Client: The target is an ArsR/SmtB family metalloregulator, a transcription factor from Alphaproteobacteria, possibly just one domain of it: METEEAADVLAKLGHPVRLRIVQYLVQAGEKGLSVGEIQGLLDIPASTLSHHISNLIAGDLIRQERESRTLRCFVNYKKVEGLVQLLTDKCCMGVDLSHTEAVTEDS

The starting binder is a nanobody: QVQLVESGGGLVQPGGSLRLSCAASRSLDDALLAGWYRQAPGKERESVASHVLGVLTHYADSVKGRFTISRDNAKNTVYLQMNSLKPEDTAVYYCTTLYFDSRGGSWGQGTQVTVSS

Predicted structure:
Amino acid sequence: METEEAADVLAKLGHPVRLRIVQYLVQAGEKGLSVGEIQGLLDIPASTLSHHISNLIAGDLIRQERESRTLRCFVNYKKVEGLVQLLTDKCCMGVDLSHTEAVTEDS
Amino acid sequence: QVQLVESGGGLVQPGGSLRLSCAASRSLDDALLAGWYRQAPGKERESVASHVLGVLTHYADSVKGRFTISRDNAKNTVYLQMNSLKPEDTAVYYCTTLYFDSRGGSWGQGTQVTVSS
């Protein structure tokens, strides 16, 4: 996972609703969750949920499959695993995490 | 800024156990990463165990089956249970957190773990 791709993924996950959607889908595993199940867990308006799901699809963090008249959502495990590798790899942490002000120059 | 206070390090014999604790000044519920890194003398800092996105757990291959990361969200504390310790586990262990809205990650001061007879 390249730095620019990672930055886009992190920006999309930096919203509380989108983070919760991804967290629920990770916990659901390969079975995924329907849009209705996600809406029930979040208790938010359908138009708000649709907006956030579209944002996550655009970031390739989740995918949808049609299930008759409903959509079922799944996390993209390859994308999530790439993010985990980036965050845990000492060479790809990129910045000195002990410095909160100058992430690009102090290491 | 997130303050991190590690404890639980010390001297232990091979085959022994230690439990590290890290109290965070901010809730761990919304952390992107919370976990443990270590640095042995003359070596680079390496990941040991992490919670990622609050729902994923990652372990270094060298510690799988021996170490367990856990957390208590009510106490804002992350733990590392280290069992079956070996001399090669000797290092300074650092707690770290990263949040989506922070201007970088946070690190503790480190706690020394020494495994020797």

Where do they meet, with each chain numbered sequentially rather than by an antibody scheme?

Consultant: The site is largely helical and hydrophobic, running along the target's L10 to Q27 and V80 to K90, and on into the loop beyond. Binder L32 and L33, in CDR1, rest on target L87, and L32 also meets L10. In CDR2, V52, V55, L56 and H58 cover target Q23, V26, Q27, V84 and T88, while the backbone of L53 hydrogen-bonds to Q23. F100, in CDR3, lies against target L10, L13, G14 and L19. From the framework, Y37 hydrogen-bonds to the target's L87 backbone, S47 meets T88, and E44 forms a salt bridge with K90.

These structures and binding effects may be plausible, but all are computed, not measured. Each mutant is built on and compared with the incumbent, the best design so far.

Client: What does V55->Y/F100->V do?

Consultant: It is predicted to weaken binding greatly. Binder V55 sits against target Q23, V26 and Q27, and F100 against L10, L13, G14 and L19, whereas the mutant has no reliable pose. Tyrosine may crowd the first patch, or valine may underfill the second, but the pair cannot tell us which.

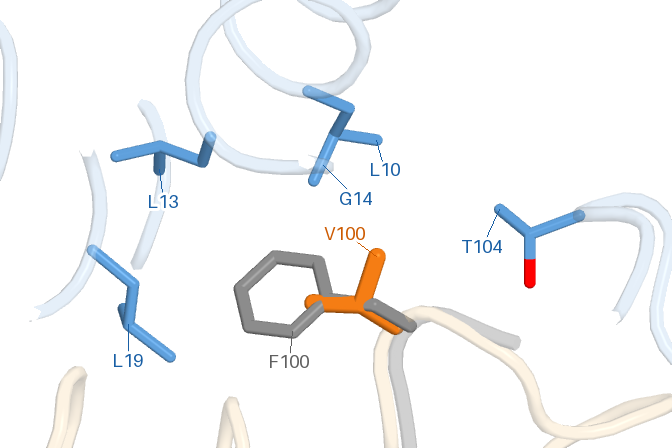
F100->V beside target L10, L13, G14 and L19, with the old side chain gray, the new one orange and the target's residues blue. Only one of the repeated predictions is pictured each time, with dashes for its possible hydrogen bonds; the discussion ignores those that don't recur across predictions.

Client: And V52->L/F100->H?

Consultant: The calculation strongly disfavors it, and again finds no convincing placement. Leucine adds bulk where binder V52 meets target V84, and histidine brings a smaller, more polar ring to the leucines around F100. Either could be responsible.

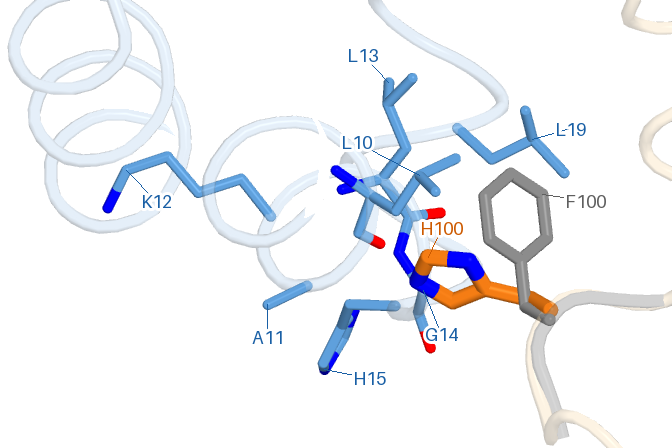
F100->H, overlaid on the earlier design's pose, near target L10, L13, G14 and L19.

Client: How about D29->Q/R103->L?

Consultant: Predicted binding is essentially unchanged. In CDR1, binder D29 only grazes target R20 and Q23, and the glutamine just brushes Q23. At CDR3 position 103, neither arginine nor leucine holds a lasting contact. Both charges seem dispensable in this design, and the incumbent stays.

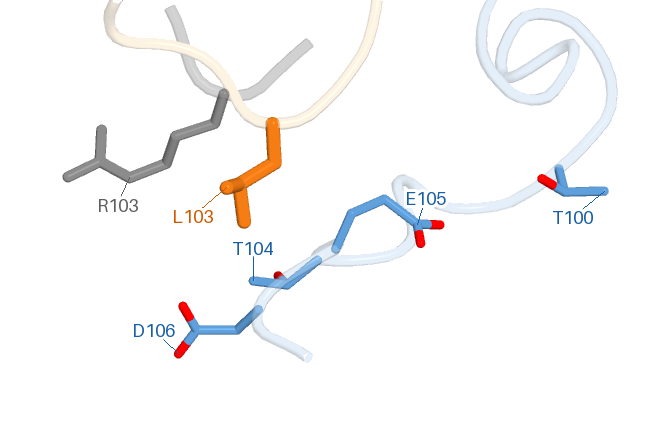
R103->L with target T100, T104, E105 and D106.

Client: What happens with G105->L?

Consultant: This mutant is inferior by the score. Neither residue at this CDR3 position engages the target steadily, but the binder shifts, gaining a salt bridge from its D30 to target R20 and contact between its R45 and target M93. Those gains do not explain the decline. Perhaps the loop accommodates a large side chain poorly here.

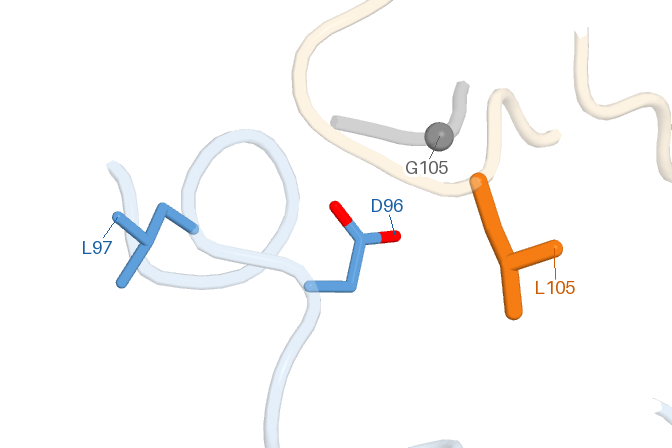
G105->L with target D96 and L97.

Client: What of H58->R/R103->G?

Consultant: It is predicted to impair binding. Binder H58 lies on target V84 and T88, while R103 has no stable partner, and the mutant cannot be placed with confidence. A long, charged residue might suit that patch poorly, and glycine might loosen CDR3, but this pair does not separate the effects.

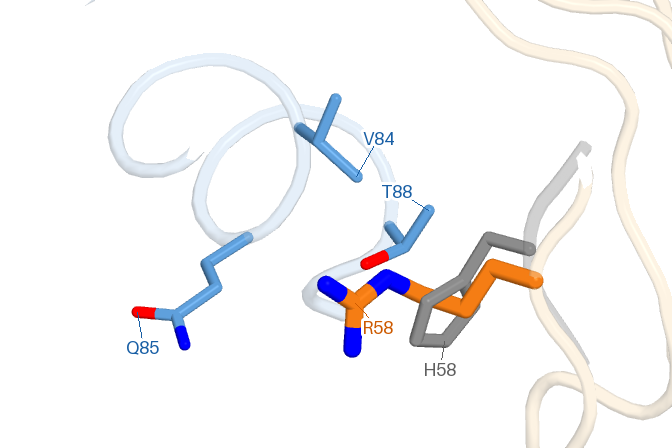
H58->R beside target V84, Q85 and T88.

Client: Does S106->A matter?

Consultant: It is level with the incumbent by the score, and is not kept. Neither serine nor alanine at this CDR3 position stays in touch with the target, so the hydroxyl appears unimportant. Binder Y37 picks up target M93 without an evident payoff.

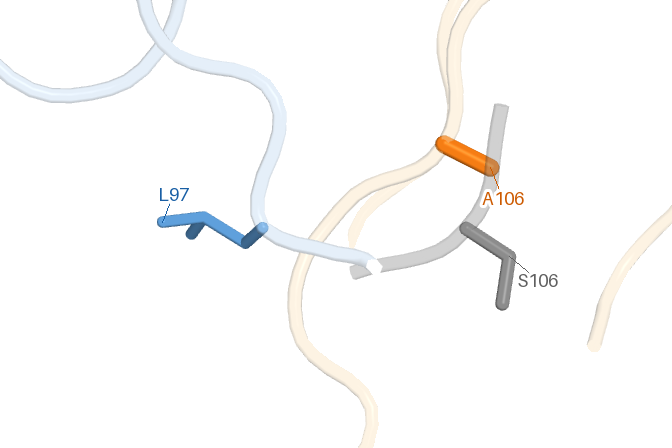
S106->A with target L97.

Client: And H58->R alone?

Consultant: That is predicted to bind worse. The binder's arginine keeps the contact with target V84 and replaces histidine's packing on T88 with a hydrogen bond. I infer that a compact ring serves this surface better than a flexible, charged chain, even one with a polar partner. It also shows that this mutation is unfavorable without R103->G.

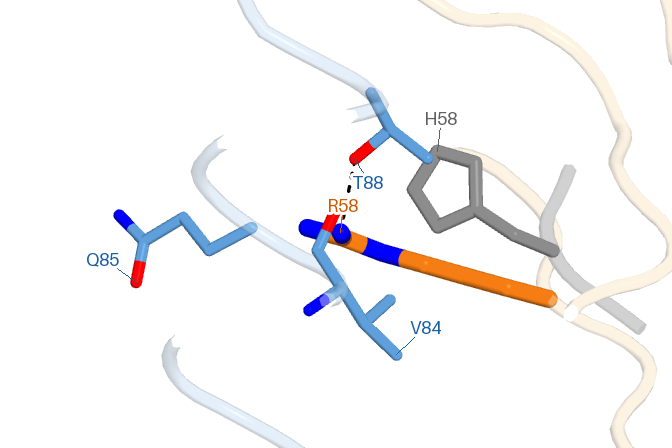
H58->R as a single mutation, with target V84, Q85 and T88.

Client: What about L32->Y?

Consultant: It is heavily disfavored by the calculation. Binder L32 touches both L10 and L87 of the target, linking the two helical stretches, and tyrosine leaves no dependable pose. A broad, rigid ring probably fits poorly where the leucine sits.

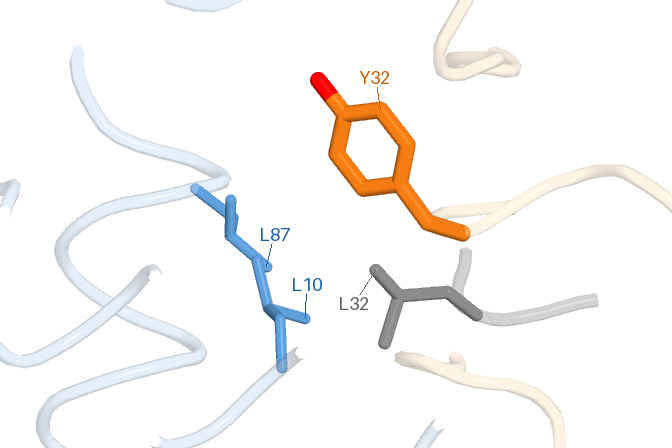
L32->Y beside target L10 and L87.

Client: And its neighbor, L33->P?

Consultant: The mutant is predicted to bind far worse. Binder L33 nestles against target L87, and with proline the model settles on no trustworthy arrangement. Proline shortens the hydrophobic reach, removes a backbone NH and restricts the chain, so both packing and the shape of CDR1 could suffer.

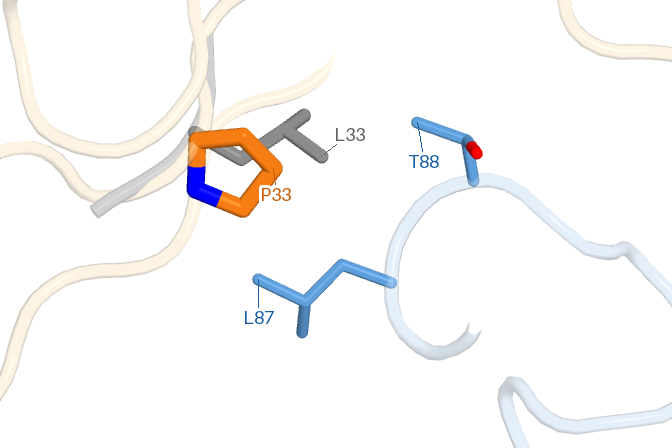
L33->P, superimposed on the earlier design's pose, with target L87 and T88.

Client: How does S50->R fare?

Consultant: It is far inferior by the score. Binder S50, in CDR2, only skims target T88, yet the arginine mutant has no credible pose. A light contact need not mean spare room, and a long, charged side chain may simply not fit here.

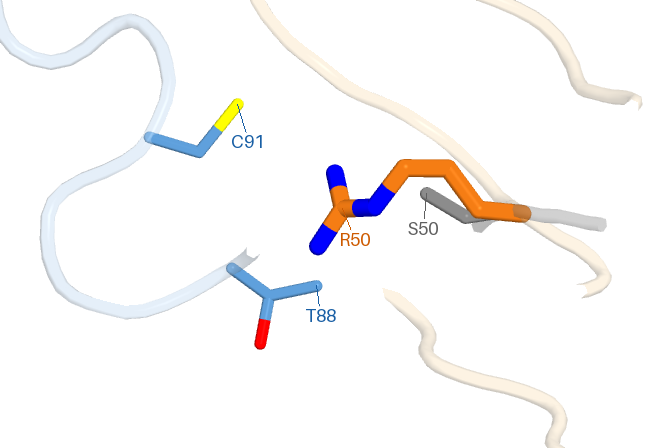
S50->R near target T88 and C91.

Client: What does G105->A give?

Consultant: The calculation is about indifferent to it, so the glycine stays. The pose moves, but the binder's alanine, like its glycine, has no steady partner. Set beside the leucine result, this suggests that a methyl group is tolerated where greater bulk is not.

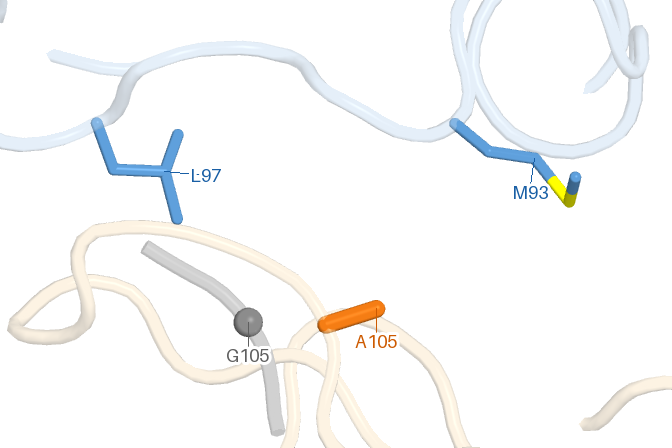
G105->A with target M93 and L97.

Client: And L56->Y?

Consultant: It is predicted to weaken binding. Binder L56 rests on target V26, whereas tyrosine rests on V84 and the binder repositions. Giving up V26 may be the cost, or the ring may match these small aliphatic side chains less well.

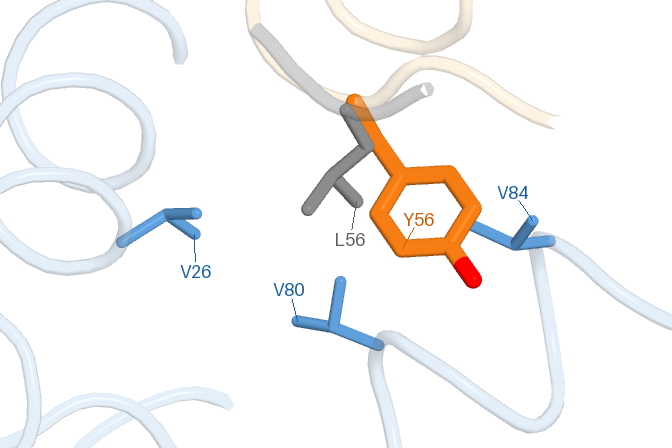
L56->Y among target V26, V80 and V84.

Client: What about L32->W?

Consultant: This is predicted to impair binding severely. The leucine's contacts with target L10 and L87 give way to an uncertain pose. Tryptophan and tyrosine behave alike, which supports the idea that this CDR1 position lacks room for a large aromatic.

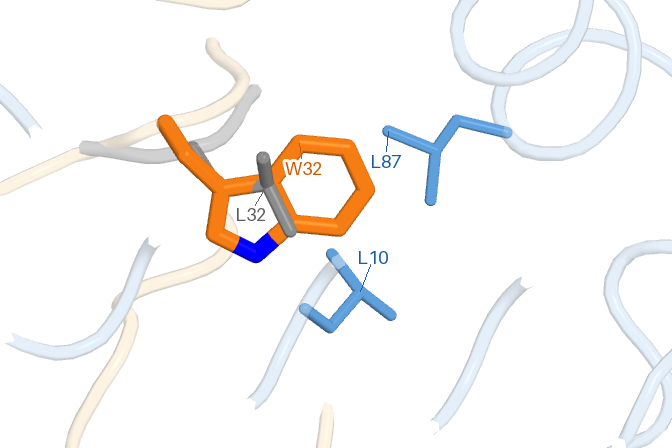
L32->W, placed on the earlier design's pose, with target L10 and L87.

Client: How is L33->R/S106->F?

Consultant: It is strongly disfavored by the calculation, with no reliable complex. Arginine puts a charge where binder L33 meets the hydrophobic target L87, and phenylalanine adds bulk at a position with no regular contact. I suspect the arginine, since proline is also poorly tolerated there, but neither mutation is isolated.

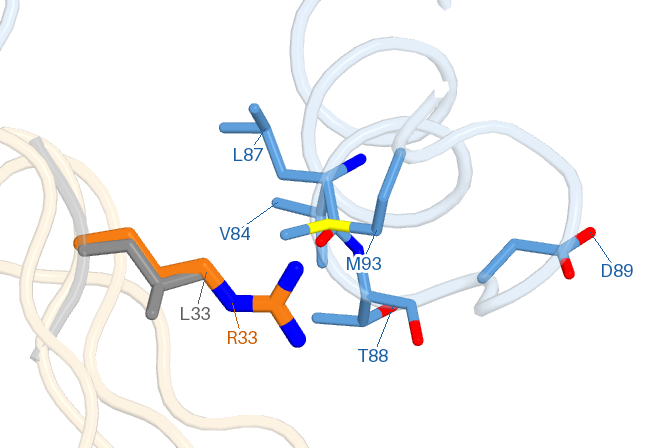
L33->R, overlaid on the earlier design's pose, near target V84, L87, T88 and M93.

Client: What does L56->I do?

Consultant: It is predicted to improve binding, and becomes the incumbent. Where binder L56 meets target V26, isoleucine meets both V26 and V84. The pose adjusts, and binder L33 gains contact with target C91. Branching nearer the backbone plausibly lets this side chain sit against both valines, whereas tyrosine exchanges one for the other.

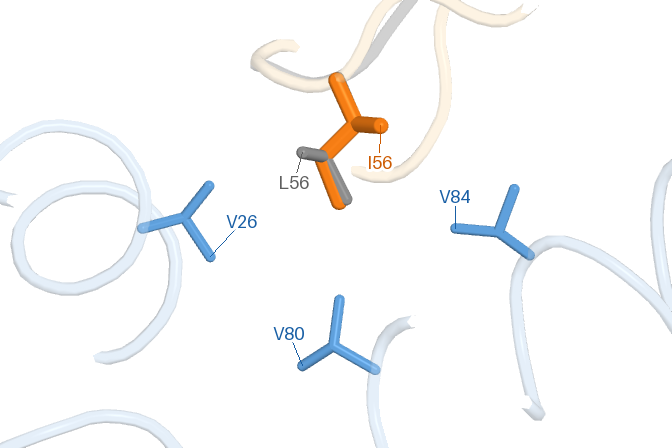
L56->I among target V26, V80 and V84.

Client: And F100->Y/G104->R?

Consultant: This mutant is predicted to bind much better, so both mutations are carried forward with I56. The binder's ring at 100 keeps target G14 and L19, leaves L10 and L13, and takes up H15 and P16. Binder R104 just grazes target V95, where glycine has no steady contact. Elsewhere, binder W107 gains target M93, while binder L32 loses L10 and L87, and binder L53 loses L13.

Tyrosine's polar tip may suit the more polar surroundings of target H15, and arginine might reshape CDR3 or complement the target's acidic tail. Neither is tested alone, so the credit belongs to the pair.

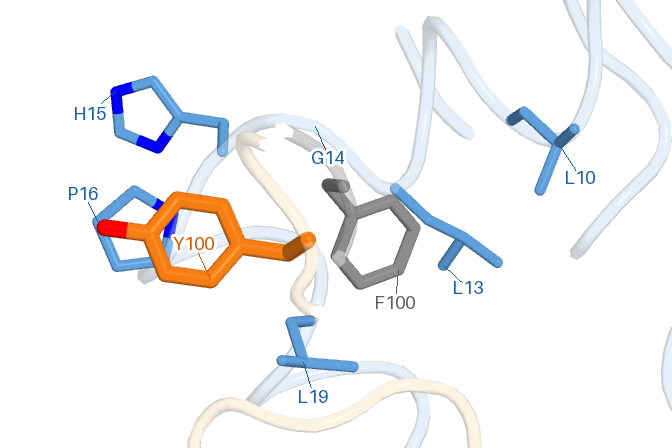
F100->Y with target L10, L13, G14, H15, P16 and L19.

Client: What about Y100->W?

Consultant: It is predicted to weaken binding sharply. The binder's tryptophan touches the same target residues as tyrosine, G14, H15, P16 and L19, so the contacts do not explain the drop. The larger ring system may fit less snugly, or the hydroxyl may be missed.

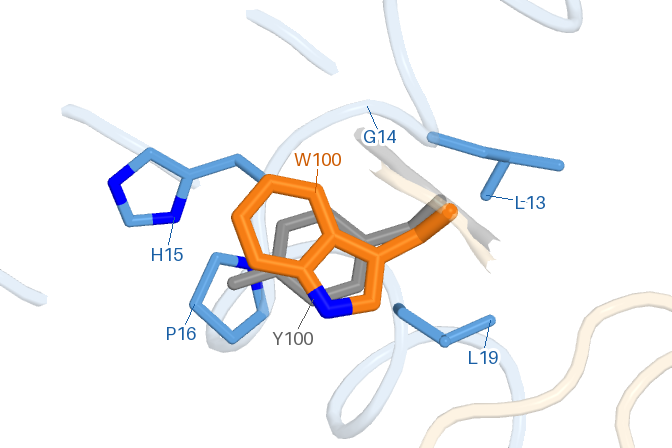
Y100->W beside target G14, H15, P16 and L19.

Client: And I56->W?

Consultant: The calculation disfavors it. The binder's tryptophan spreads over target Y77, V80, E81 and V84 but lets go of V26, and binder R103 gains a backbone-to-backbone hydrogen bond with target L97. Both aromatics tried at 56 lose V26 and fare worse, which suggests that holding that valine matters more than covering a wider surface.

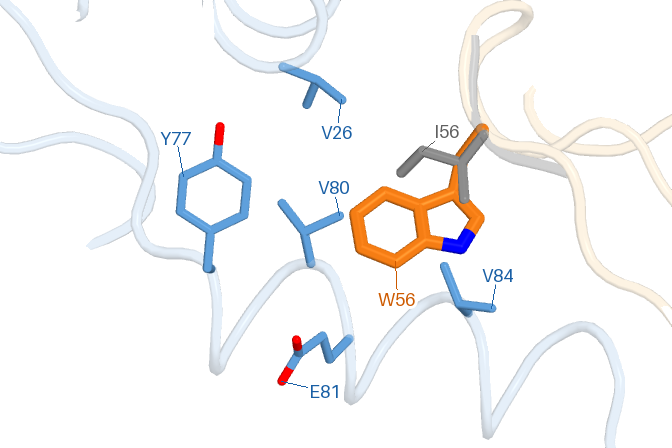
I56->W among target V26, Y77, V80, E81 and V84.

Client: How does G54->A come out?

Consultant: It is superior by the score and becomes the incumbent. Glycine and alanine at this CDR2 position both make only glancing contact with target Q23, so no new contact accounts for the gain. Alanine may stiffen the loop in a shape that suits its neighbors, binder L53, V55 and I56.

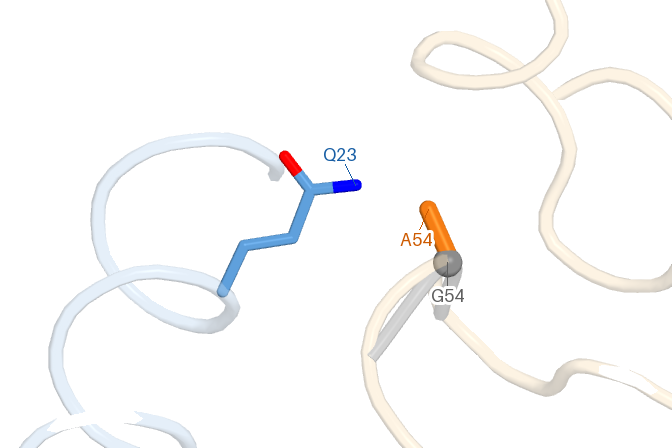
G54->A beside target Q23.

Client: Which design is best overall?

Consultant: The one carrying G54->A/L56->I/F100->Y/G104->R. It is predicted to bind far better than the start, and its interface is modelled with confidence.

Its sequence is: QVQLVESGGGLVQPGGSLRLSCAASRSLDDALLAGWYRQAPGKERESVASHVLAVITHYADSVKGRFTISRDNAKNTVYLQMNSLKPEDTAVYYCTTLYYDSRRGSWGQGTQVTVSS

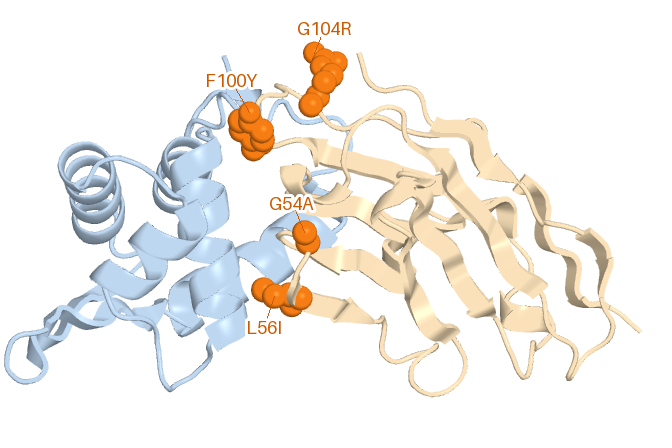
The whole final complex, with the target pale blue, the binder pale orange and the side chains that differ from the start as orange spheres.

Client: So what does this target want from a binder?

Consultant: The predictions favor closely fitted hydrophobic side chains over the helices. In CDR1, that means leucines at 32 and 33, which end up on target L13 and L87. In CDR2, they favor isoleucine at 56 spanning target V26 and V84, histidine at 58 on V84 and T88, and alanine at 54. Binder V52 and V55 keep their starting contacts, though neither is tested alone. In CDR3, they favor tyrosine at 100 over target G14, H15, P16 and L19, in company with arginine at 104.

Polar contacts complete the modelled interface. The backbones of binder D29 and L53 hydrogen-bond to target Q23, with D29 also reaching R20, and binder Y37 bonds to the target's L87 backbone. Binder D30 and E44 form salt bridges with target R20 and K90. Along the target's loop, binder L98, R103 and W107 cover M93 and D96 to S98.

The predictions argue against large aromatics at binder positions 32 and 56, tryptophan at 100, proline at 33, arginine at 50 or 58, and leucine at 105. Extra bulk or an added hydrogen bond is no guarantee here, and the calculation tends to favor modest changes that refine an existing fit.